A lone phenylalanine, the only aromatic residue at the site, lay among aliphatic, polar and charged side chains on a mostly helical surface. That surface belonged to the target, a peptidase M28 domain-containing protein from Aphanomyces.

Target sequence: MKFFLLVAFTALAFAADDDRRGKRLIATSDTSKVWLTPLEISDLESRSIGFVDATNGDWDKLAAFKTLREEVLHLTAKTFPSGPGYKAVVGAAIAKISTGDLKALLTEFVTKFATRYKNSAQGAQSCGWIYNQVKKLVTRPDVKLTVRQFKHSWGQYSVIARVEPAGRAAASQDIVIASAHQDSINRKNNQQAPGADDDGSGTITILQSLKILLATKEWVPVRPVEFHWYSAEETGLQGSADVVKAYASQKVDVYAQMQQDMTGWVAPGKPPVVSFMDDNTDPGLTAFLESLVNEYLAIPATHDKCGYGCSDHASWNRAGYPASMPFETNVRDLNPNIHSTRDSLATIDYNHIAEFTKLTVSYIVELTQGLR

Starting minibinder, 65 residues: FSGMNQKEKRQQLLKIFWKMVSRIPDEVDLLPDFVLEIKAGEADYDEIWEILLPLMGDDYDDYVN

Co-folded model of the target and the binder:
């Protein structure tokens, strides 16, 4: 009797697939999912409407994981320190930040690949550049660095680097994640997508933060740290949804996640800020990160909301993990060059990237140097 | 299962789904719908149980204990 429901559901799914060939299931809110053609999705992009690709059911599975974790494990919310506690170690890391190093690395990344679109030939190669940048890094005896390719159903893989204590057990197994998306798009031609700010700047911010932390001998983490470069953020959070699904189904515990999506642009005539997105984020983690901005950065914090499908933090937040999104501007001052060939190296403010590099290294040190 | 009240049935089903997330991924394609229906208070727990019972198979004791 109950197999009739499963058989009927399976039969309906096959019929739907025939009618939906070439379409994707696109969510624009928790209550709106529609099968759209590539042209209809392109229309959403041209109208700046945020969306998620929900085709494989992964987006709903993330919400189910949140419910299961809350209802079965009775987990209390994660708590974060009231403020900075490791200023000498953070100061040692911050002292290594060089705008020249940031510029050199971003220039190489953006000029080697005309596009990083997930379905392009060069997009399948650009993930290899990130992987090799991590793989060639020299570590020290008290930490272990590993890097892996997280493969998807398309040619561009996500890259995951992990730093953990060497020769001893970590004091806690819940991980601290710093993340960015590696992919780029152009609304008019995905074969020409420089993506210098969106999200070459965030990609380089966390890559250089990893390099700096490995060179900072005073930093000895007691909790695992991961650096994630997601594929396919621009096509509806597909890469991060895959990664979060894998982590949740393997019952991996995450202490904190911080998304670096655009770090390198300041609107003309506007004061530079760190704008924390308050939607689809953890308010306790956001308050903690704001305390780090107040202590370590030369620019102030503000708050805003960026909407549905804004960036990969939303995938973590949907599964019930503490997520955050410090953004380069208030939303009204959004970089007008994104998703076009104008998102070029000429538009980059390396002092702004350096401020987000300060935030990234302080975030990692403060949450991993000890358990507070 | 039939001896449980609604609250006990609800909790038992959620525990089983939690155990299933890493064990039966292909069959779990229906999992989001059932979990979200339970959350919304719209689920028929006995109907869901009858669907899960054959999926548990020889691992019944692992899922329910």
């Amino acid at each position: 009797m109950k197999f009739f429901l499963l058989v009927a559901f399976t039969a309906l799914a096959f019929a739907a697939d025939d009618d939906r060939r070439g379409k994707r299931l696109i969510a624009t809110s928790d209550t709106s999912k529609v099968w759209l053609t590539p042209l209809e999705i392109s229309d959403l992009e041209s109208r700046s409407i945020g969306f998620v690709d929900a085709t494989n059911g992964d987006w709903d599975k993330l919400a189910a994981f949140k419910t299961l974790r809350e209802e079965v494990l009775h987990l209390t919310a994660k708590t974060f320190p009231s403020g900075p506690g490791y200023k000498a170690v953070v100061g040692a890391a911050i002292a290594k930040i060089s705008t020249g190093d940031l510029k050199a690395l971003l220039t190489e990344f953006v000029t080697k690949f005309a596009t990083r679109y997930k379905n392009s030939a060069q997009g399948a190669q650009s993930c290899g550049w990130i992987y090799n940048q991590v793989k060639k890094l020299v570590t020290r005896p008290d930490v272990k660095l590993t890097v892996r390719q997280f493969k998807h159903s398309w040619g561009q893989y996500s890259v995951i680097a992990r730093v953990e204590p060497a020769g001893r057990a970590a004091a806690s197994q819940d991980i601290v994640i710093a993340s960015a998306h590696q992919d780029s798009i152009n609304r008019k031609n995905n074969q020409q997508a420089p993506g210098a700010d969106d999200d070459g700047s965030g990609t380089i911010t966390i890559l250089q933060s990893l390099k700096i932390l490995l060179a900072t001998k005073e930093w000895v983490p007691v909790r695992p740290v991961e650096f994630h470069w997601y594929s396919a953020e621009e096509t509806g959070l597909q890469g991060s949804a895959d990664v979060v699904k894998a982590y949740a189904s393997q019952k991996v515990d995450v202490y904190a996640q911080m998304q670096q999506d655009m770090t390198g642009w300041v609107a003309p005539g506007k004061p530079p800020v760190v704008s924390f997105m308050d939607d689809n984020t953890d308010p306790g983690l956001t308050a903690f990160l704001e305390s780090l901005v107040n202590e370590y950065l030369a620019i102030p914090a503000t708050h805003d909301k960026c909407g549905y499908g804004c960036s990969d933090h939303a995938s973590w937040n949907r599964a019930g993990y503490p997520a955050s999104m410090p953004f380069e501007t208030n939303v009204r001052d959004l970089n007008p060059n994104i998703h076009s060939t104008r998102d070029s190296l000429a538009t980059i403010d390396y002092n702004h990237i350096a401020e987000f590099t300060k935030l990234t290294v302080s975030y990692i040190v403060e949450l991993t140097q000890g358990l507070r | 299962f039939s001896g449980m009240n609604q609250k006990e049935k609800r909790q038992q089903l959620l525990k089983i789904f939690w155990k299933m997330v890493s064990r039966i991924p292909d069959e779990v394609d229906l999992l989001p719908d059932f979990v979200l229906e339970i959350k919304a208070g719209e689920a028929d727990y006995d109907e869901i149980w009858e669907i899960l019972l054959p999926l548990m198979g020889d691992d019944y004791d692992d899922y329910v204990n």

All structures, and all verdicts on binding, were computed rather than measured.

In the starting model, the binder's first two helices lay against the target from Asp60 to Leu73, while its third helix touched the target's Lys2. This design was the first running best.

## Design 1: Pro32Trp

Upon the Pro32Trp change, the complex was predicted to form about as readily. The proline, in binder helix 2, had rested on the target's Asp60 and Lys61. Tryptophan reached the target's Lys61, Ala64, Phe65 and Leu68 and hydrogen-bonded to Ser249, but the binder shifted, gaining some contacts elsewhere and losing others. These effects may have cancelled, and the change was not kept.

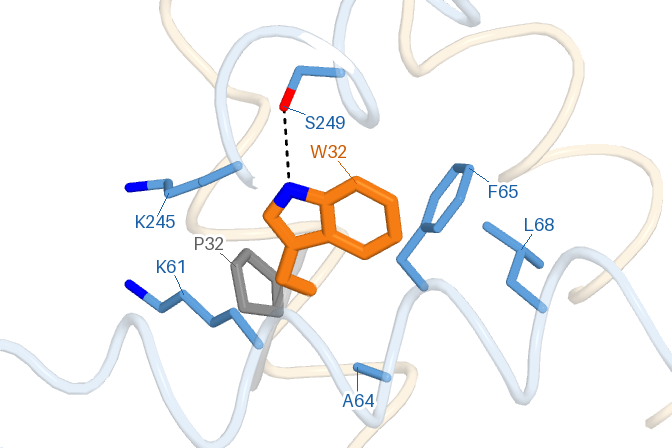
Pro32Trp, with the old binder laid onto the new pose, showing the old side chain in gray, the new in orange, and target residues including Phe65 and Ser249 in blue. Throughout, dashed lines are the polar contacts of just the one model drawn; only those that persist from model to model count as bonds in the text.

## Design 2: Pro54Phe

My read on Pro54Phe, from the prediction, was a probable loss in affinity. The proline in binder helix 3 had no stable contact with the target, whereas phenylalanine lay against the target's Phe3 and Leu6. The added contacts did not explain the loss, and proline stayed.

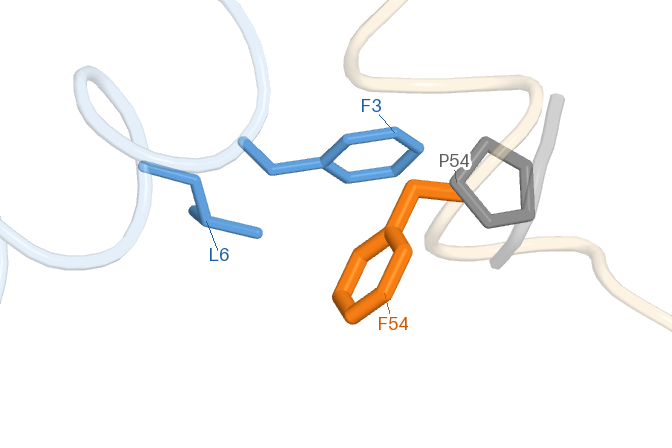
Pro54Phe beside the target's Phe3 and Leu6.

## Design 3: Asp46Trp

With Asp46Trp engineered into the binder, the target was expected to find it a far looser partner. The aspartate in helix 3 had only grazed the target's Lys2, yet the variant could not be placed reliably on the target. So faint a contact hardly accounted for so large an effect. The starting design remained the running best.

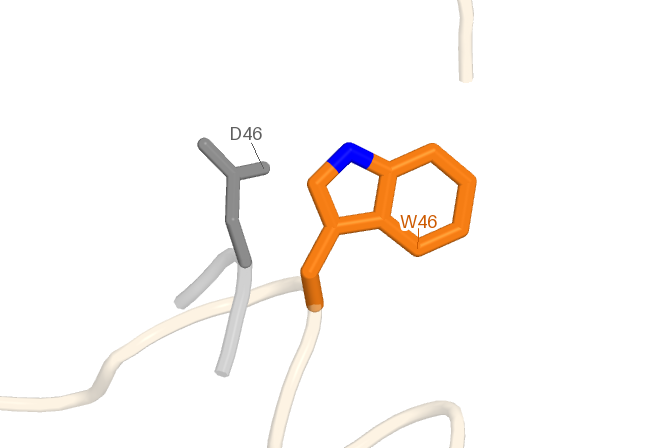
Asp46Trp, with no target residue near enough to draw.

## Design 4: Ile51Leu

The Ile51Leu variant bound the target about equally, by prediction. Isoleucine in helix 3 had leaned on the target's Lys2, and its isomer let that contact go, while the binder's Asp29 gained a salt bridge to the target's Lys61. The lost contact seemed minor or easily offset, and the change was set aside.

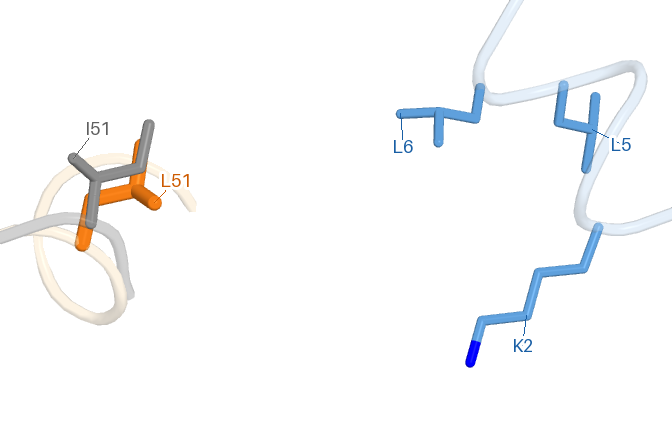
Ile51Leu near the target's Lys2, Leu5 and Leu6.

## Design 5: Pro32Leu

Predicted binding by the Pro32Leu variant far surpassed that of the running best. Where proline had met the target's Asp60 and Lys61, leucine settled against Lys61, Ala64 and Phe65. The binder shifted: its Ser22 hydrogen-bonded to the target's Lys251, its Val28 reached the target's Ser249, and its Asp33 escaped the like charge of the target's Asp60, although a few other contacts were lost.

Tryptophan had reached the same nonpolar patch without benefit, so a medium-sized aliphatic side chain probably fitted it better. This design became the running best.

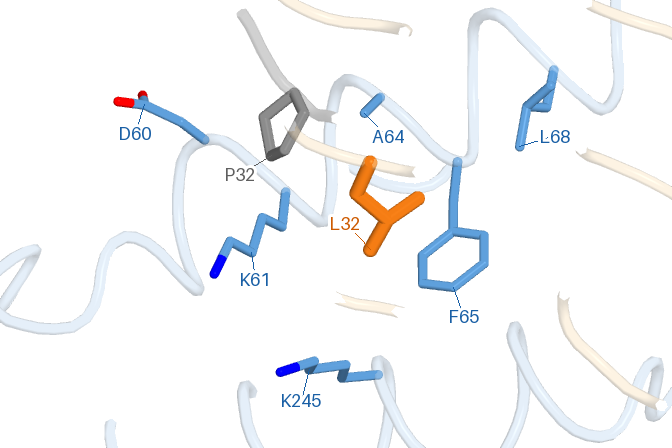
Pro32Leu among target residues including Lys61, Ala64 and Phe65.

## Design 6: Leu14Tyr

The Leu14Tyr mutant was expected to bind the target more avidly than the running best. In helix 1, both side chains lay on the target's Leu68 and Glu71, but the broad ring may have covered them more fully. Elsewhere, the binder's Lys39 came against the target's Thr67, and the binder's Arg10 lost its salt bridge to Glu71. Tyr14 was carried forward with Leu32.

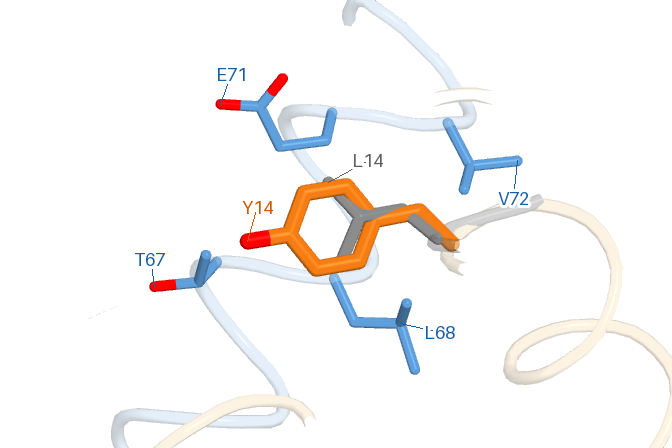
Leu14Tyr with the target's Thr67, Leu68, Glu71 and Val72.

## Design 7: Gly3Ser

Upon the Gly3Ser change, the modelled complex formed about as readily as before. Neither residue at this binder loop position held a lasting contact with the target, so the new hydroxyl apparently had nothing to offer the interface. Glycine stayed.

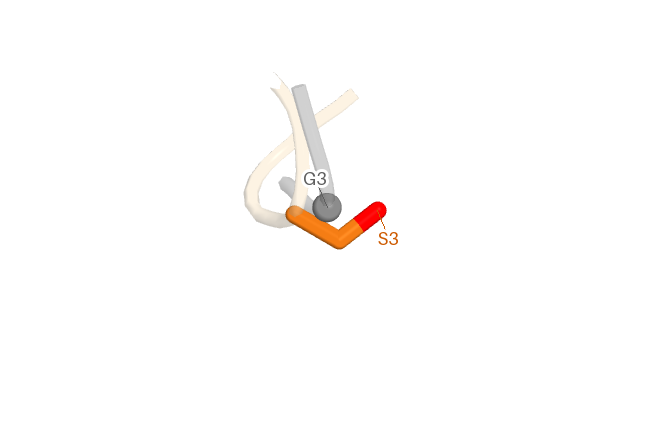
Gly3Ser, with no target residue within drawing range.

## Design 8: Glu42Lys

My read on Glu42Lys was probably no real difference in computed affinity. The change reversed a charge in a binder loop, but neither glutamate nor lysine found a steady partner on the target. It was not adopted.

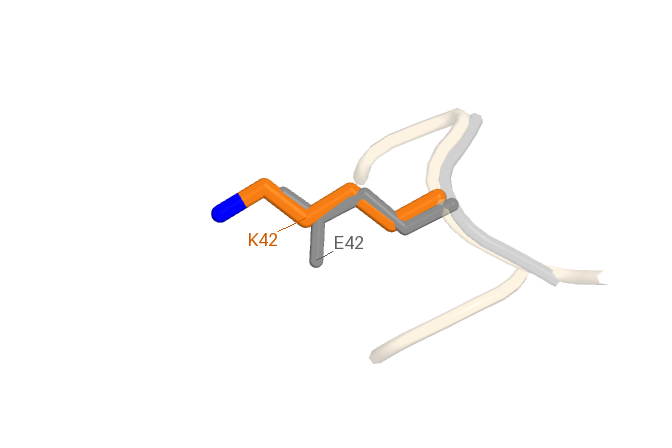
Glu42Lys, with no target residue close enough to appear.

## Design 9: Glu37Lys

With Glu37Lys built in, the target was predicted to find the binder an essentially unchanged partner. This position lay in helix 2, which did meet the target, but neither side chain took a steady part in that contact. The running best kept its glutamate.

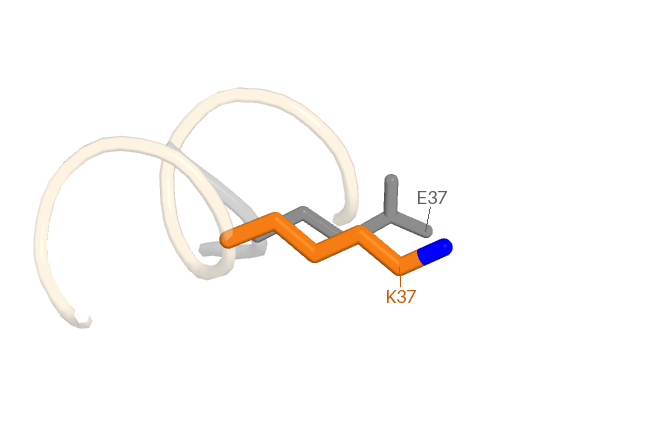
Glu37Lys, too far from the target for any of its residues to be shown.

## Design 10: Val28Met

The Val28Met variant bound about equally well, going by the prediction. Valine in helix 2 already touched the target's Phe65 and Ser249, and the longer methionine added Lys245. The cost of ordering a flexible side chain may have offset the extra reach, and the change was not kept.

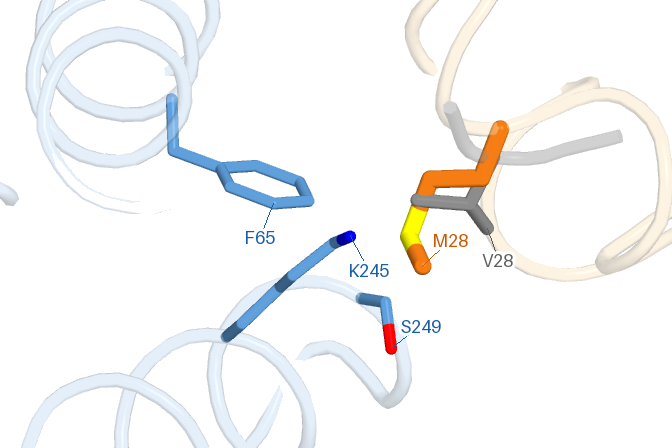
Val28Met with the target's Phe65, Lys245 and Ser249.

## Design 11: Tyr14Val

Computed binding by the Tyr14Val variant trailed that of the running best. Tyrosine had lain against the target's Leu68 and Glu71, whereas the short valine merely brushed those residues and Val72. The binder's Arg10 regained its salt bridge, while its Lys39 left the target's Thr67. With both leucine and valine behind tyrosine, the position seemed to reward a large, flat side chain. Tyrosine stayed.

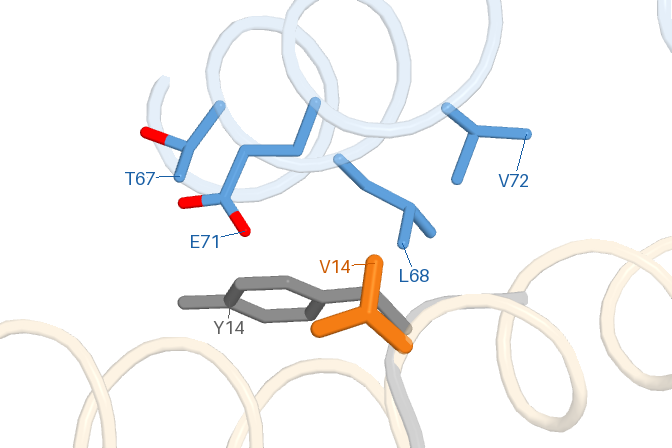
Tyr14Val facing the target's Thr67, Leu68, Glu71 and Val72.

## Design 12: Val35Ile

The Val35Ile mutant was expected to bind much as the running best did. Valine in helix 2 sat on the target's Ala64 and Thr67, and isoleucine, one carbon larger, also reached Leu68. Either branched side chain appeared adequate, and valine was retained.

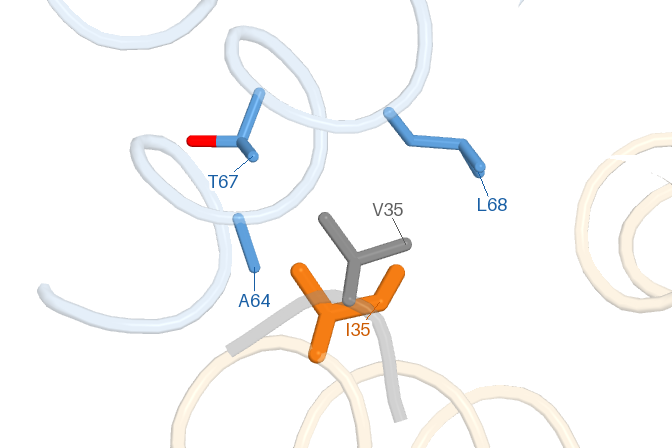
Val35Ile beside the target's Ala64, Thr67 and Leu68.

## Design 13: Trp18Leu

Upon the Trp18Leu change, the complex was predicted to form less readily. Tryptophan in helix 1 had spanned the target's Leu68, Arg69, Val72, Leu73 and Lys251. Leucine kept only Val72, Leu73 and a backbone hydrogen bond to Lys251. An indole ring can cover both aliphatic side chains and the hydrocarbon stems of arginine and lysine, and leucine was probably too small to do the same. Tryptophan remained.

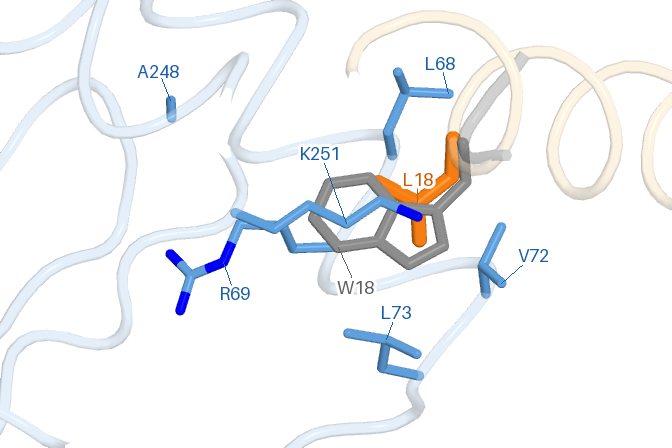
Trp18Leu amid target residues including Leu68, Arg69, Val72, Leu73 and Lys251.

## Design 14: Phe17Leu/Val21Ile/Val28Ile

My read on Phe17Leu/Val21Ile/Val28Ile was a probable gain in predicted affinity. In binder helix 1, Leu17 only skimmed the target's Leu68, on which phenylalanine had rested. Binder position 21 kept the target's Phe65 and exchanged Ser249 for Leu68 and Lys251. In helix 2, position 28 kept the target's Ser249 and traded Phe65 for Lys245.

The binder's Tyr14, Val35 and Leu36 also widened their contacts, though its Lys39 lost a hydrogen bond to the target's Thr67. The nonpolar face may have settled more snugly, but no single change could be credited. All three entered the running best.

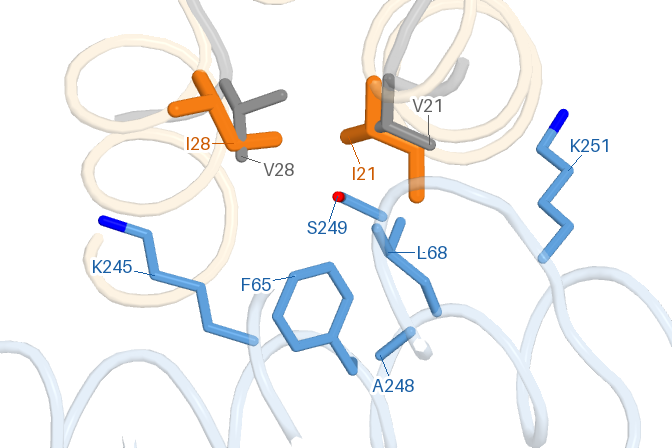
Val21Ile/Val28Ile with target residues including Phe65, Leu68, Lys245, Ser249 and Lys251.

## Design 15: Leu36Ala

With Leu36Ala introduced, the target was expected to find the binder a much looser partner. Leucine in helix 2 had covered the target's Asp60, Lys61 and Ala64, and alanine held on to none of them. The binder moved, its Ile21 leaving the target's Leu68 and Lys251, and its Trp18 swapping a hydrogen bond with Lys251 for one with the backbone of the target's Ala248. Leucine probably braced the whole arrangement, and it was kept.

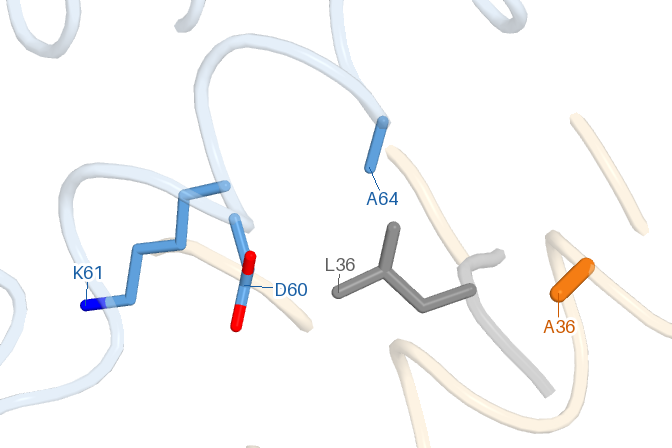
Leu36Ala opposite the target's Asp60, Lys61 and Ala64.

## Design 16: Lys15Thr/Lys19Glu/Leu32Arg

The Lys15Thr/Lys19Glu/Leu32Arg variant bound far worse, by prediction, and no trustworthy placement on the target emerged. In binder helix 1, Lys15 and Lys19 had made only glancing contact with the target's Val72 and Lys251, respectively, whereas the binder's Leu32 had nestled against the target's Lys61, Ala64 and Phe65. Putting arginine on a nonpolar patch beside a lysine was a plausible cause, but that change was never tried alone. None of the three was kept.

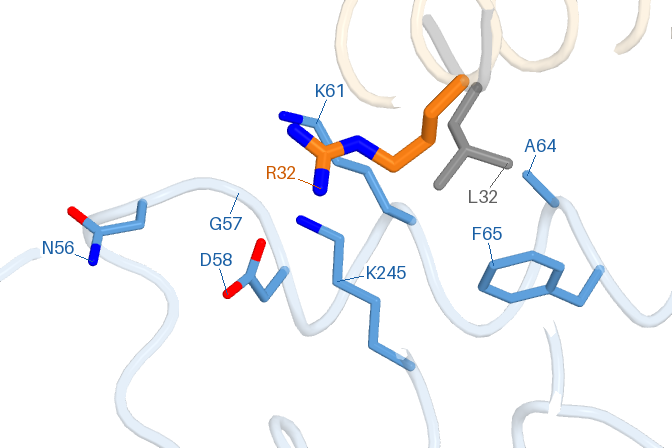
Leu32Arg, with the variant laid onto the earlier design's pose, near target residues including Lys61, Ala64 and Phe65.

## What the target wanted

The best design overall was design 14, which carried Leu14Tyr/Phe17Leu/Val21Ile/Val28Ile/Pro32Leu. It was predicted to bind far better than the start, through a confidently modelled interface.

Final sequence: FSGMNQKEKRQQLYKILWKMISRIPDEIDLLLDFVLEIKAGEADYDEIWEILLPLMGDDYDDYVN

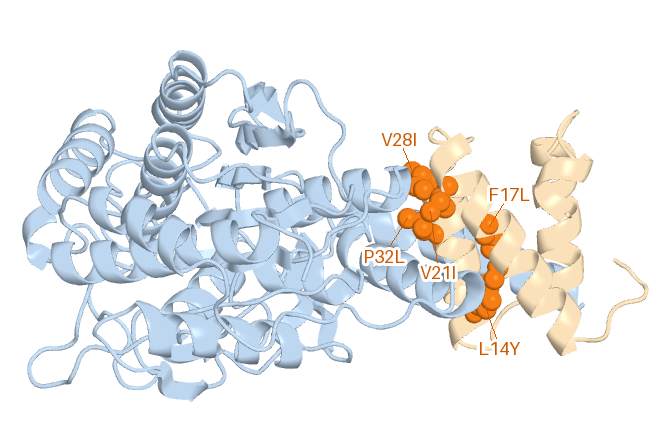
The whole final complex, with the target in pale blue, the binder in pale orange and the side chains that differ from the start as orange spheres.

The predictions favored a largely nonpolar face on binder helices 1 and 2, laid over the target's Ala64, Phe65, Leu68 and Val72. On helix 1, they preferred large aromatics, tyrosine at position 14 and tryptophan at 18. On helix 2, they preferred leucine at 32 and 36, and accepted valine or isoleucine at 35. Isoleucines at 21 and 28 were favored as a set with leucine at 17. Polar contacts, not tested directly, bordered this face: the binder's Gln11 and Ser22 hydrogen-bonded to the target's Glu71 and Lys251, respectively, and the binder's Asp29 formed salt bridges with the target's Lys61 and Lys245.

The predictions argued against shrinking binder positions 14, 18 or 36, against the aromatics tried at 46 and 54 in helix 3, and against the combination that put arginine at 32. They were indifferent to the changes at 3, 37 and 42, away from the interface, and did not reward a side chain merely for touching more of the target.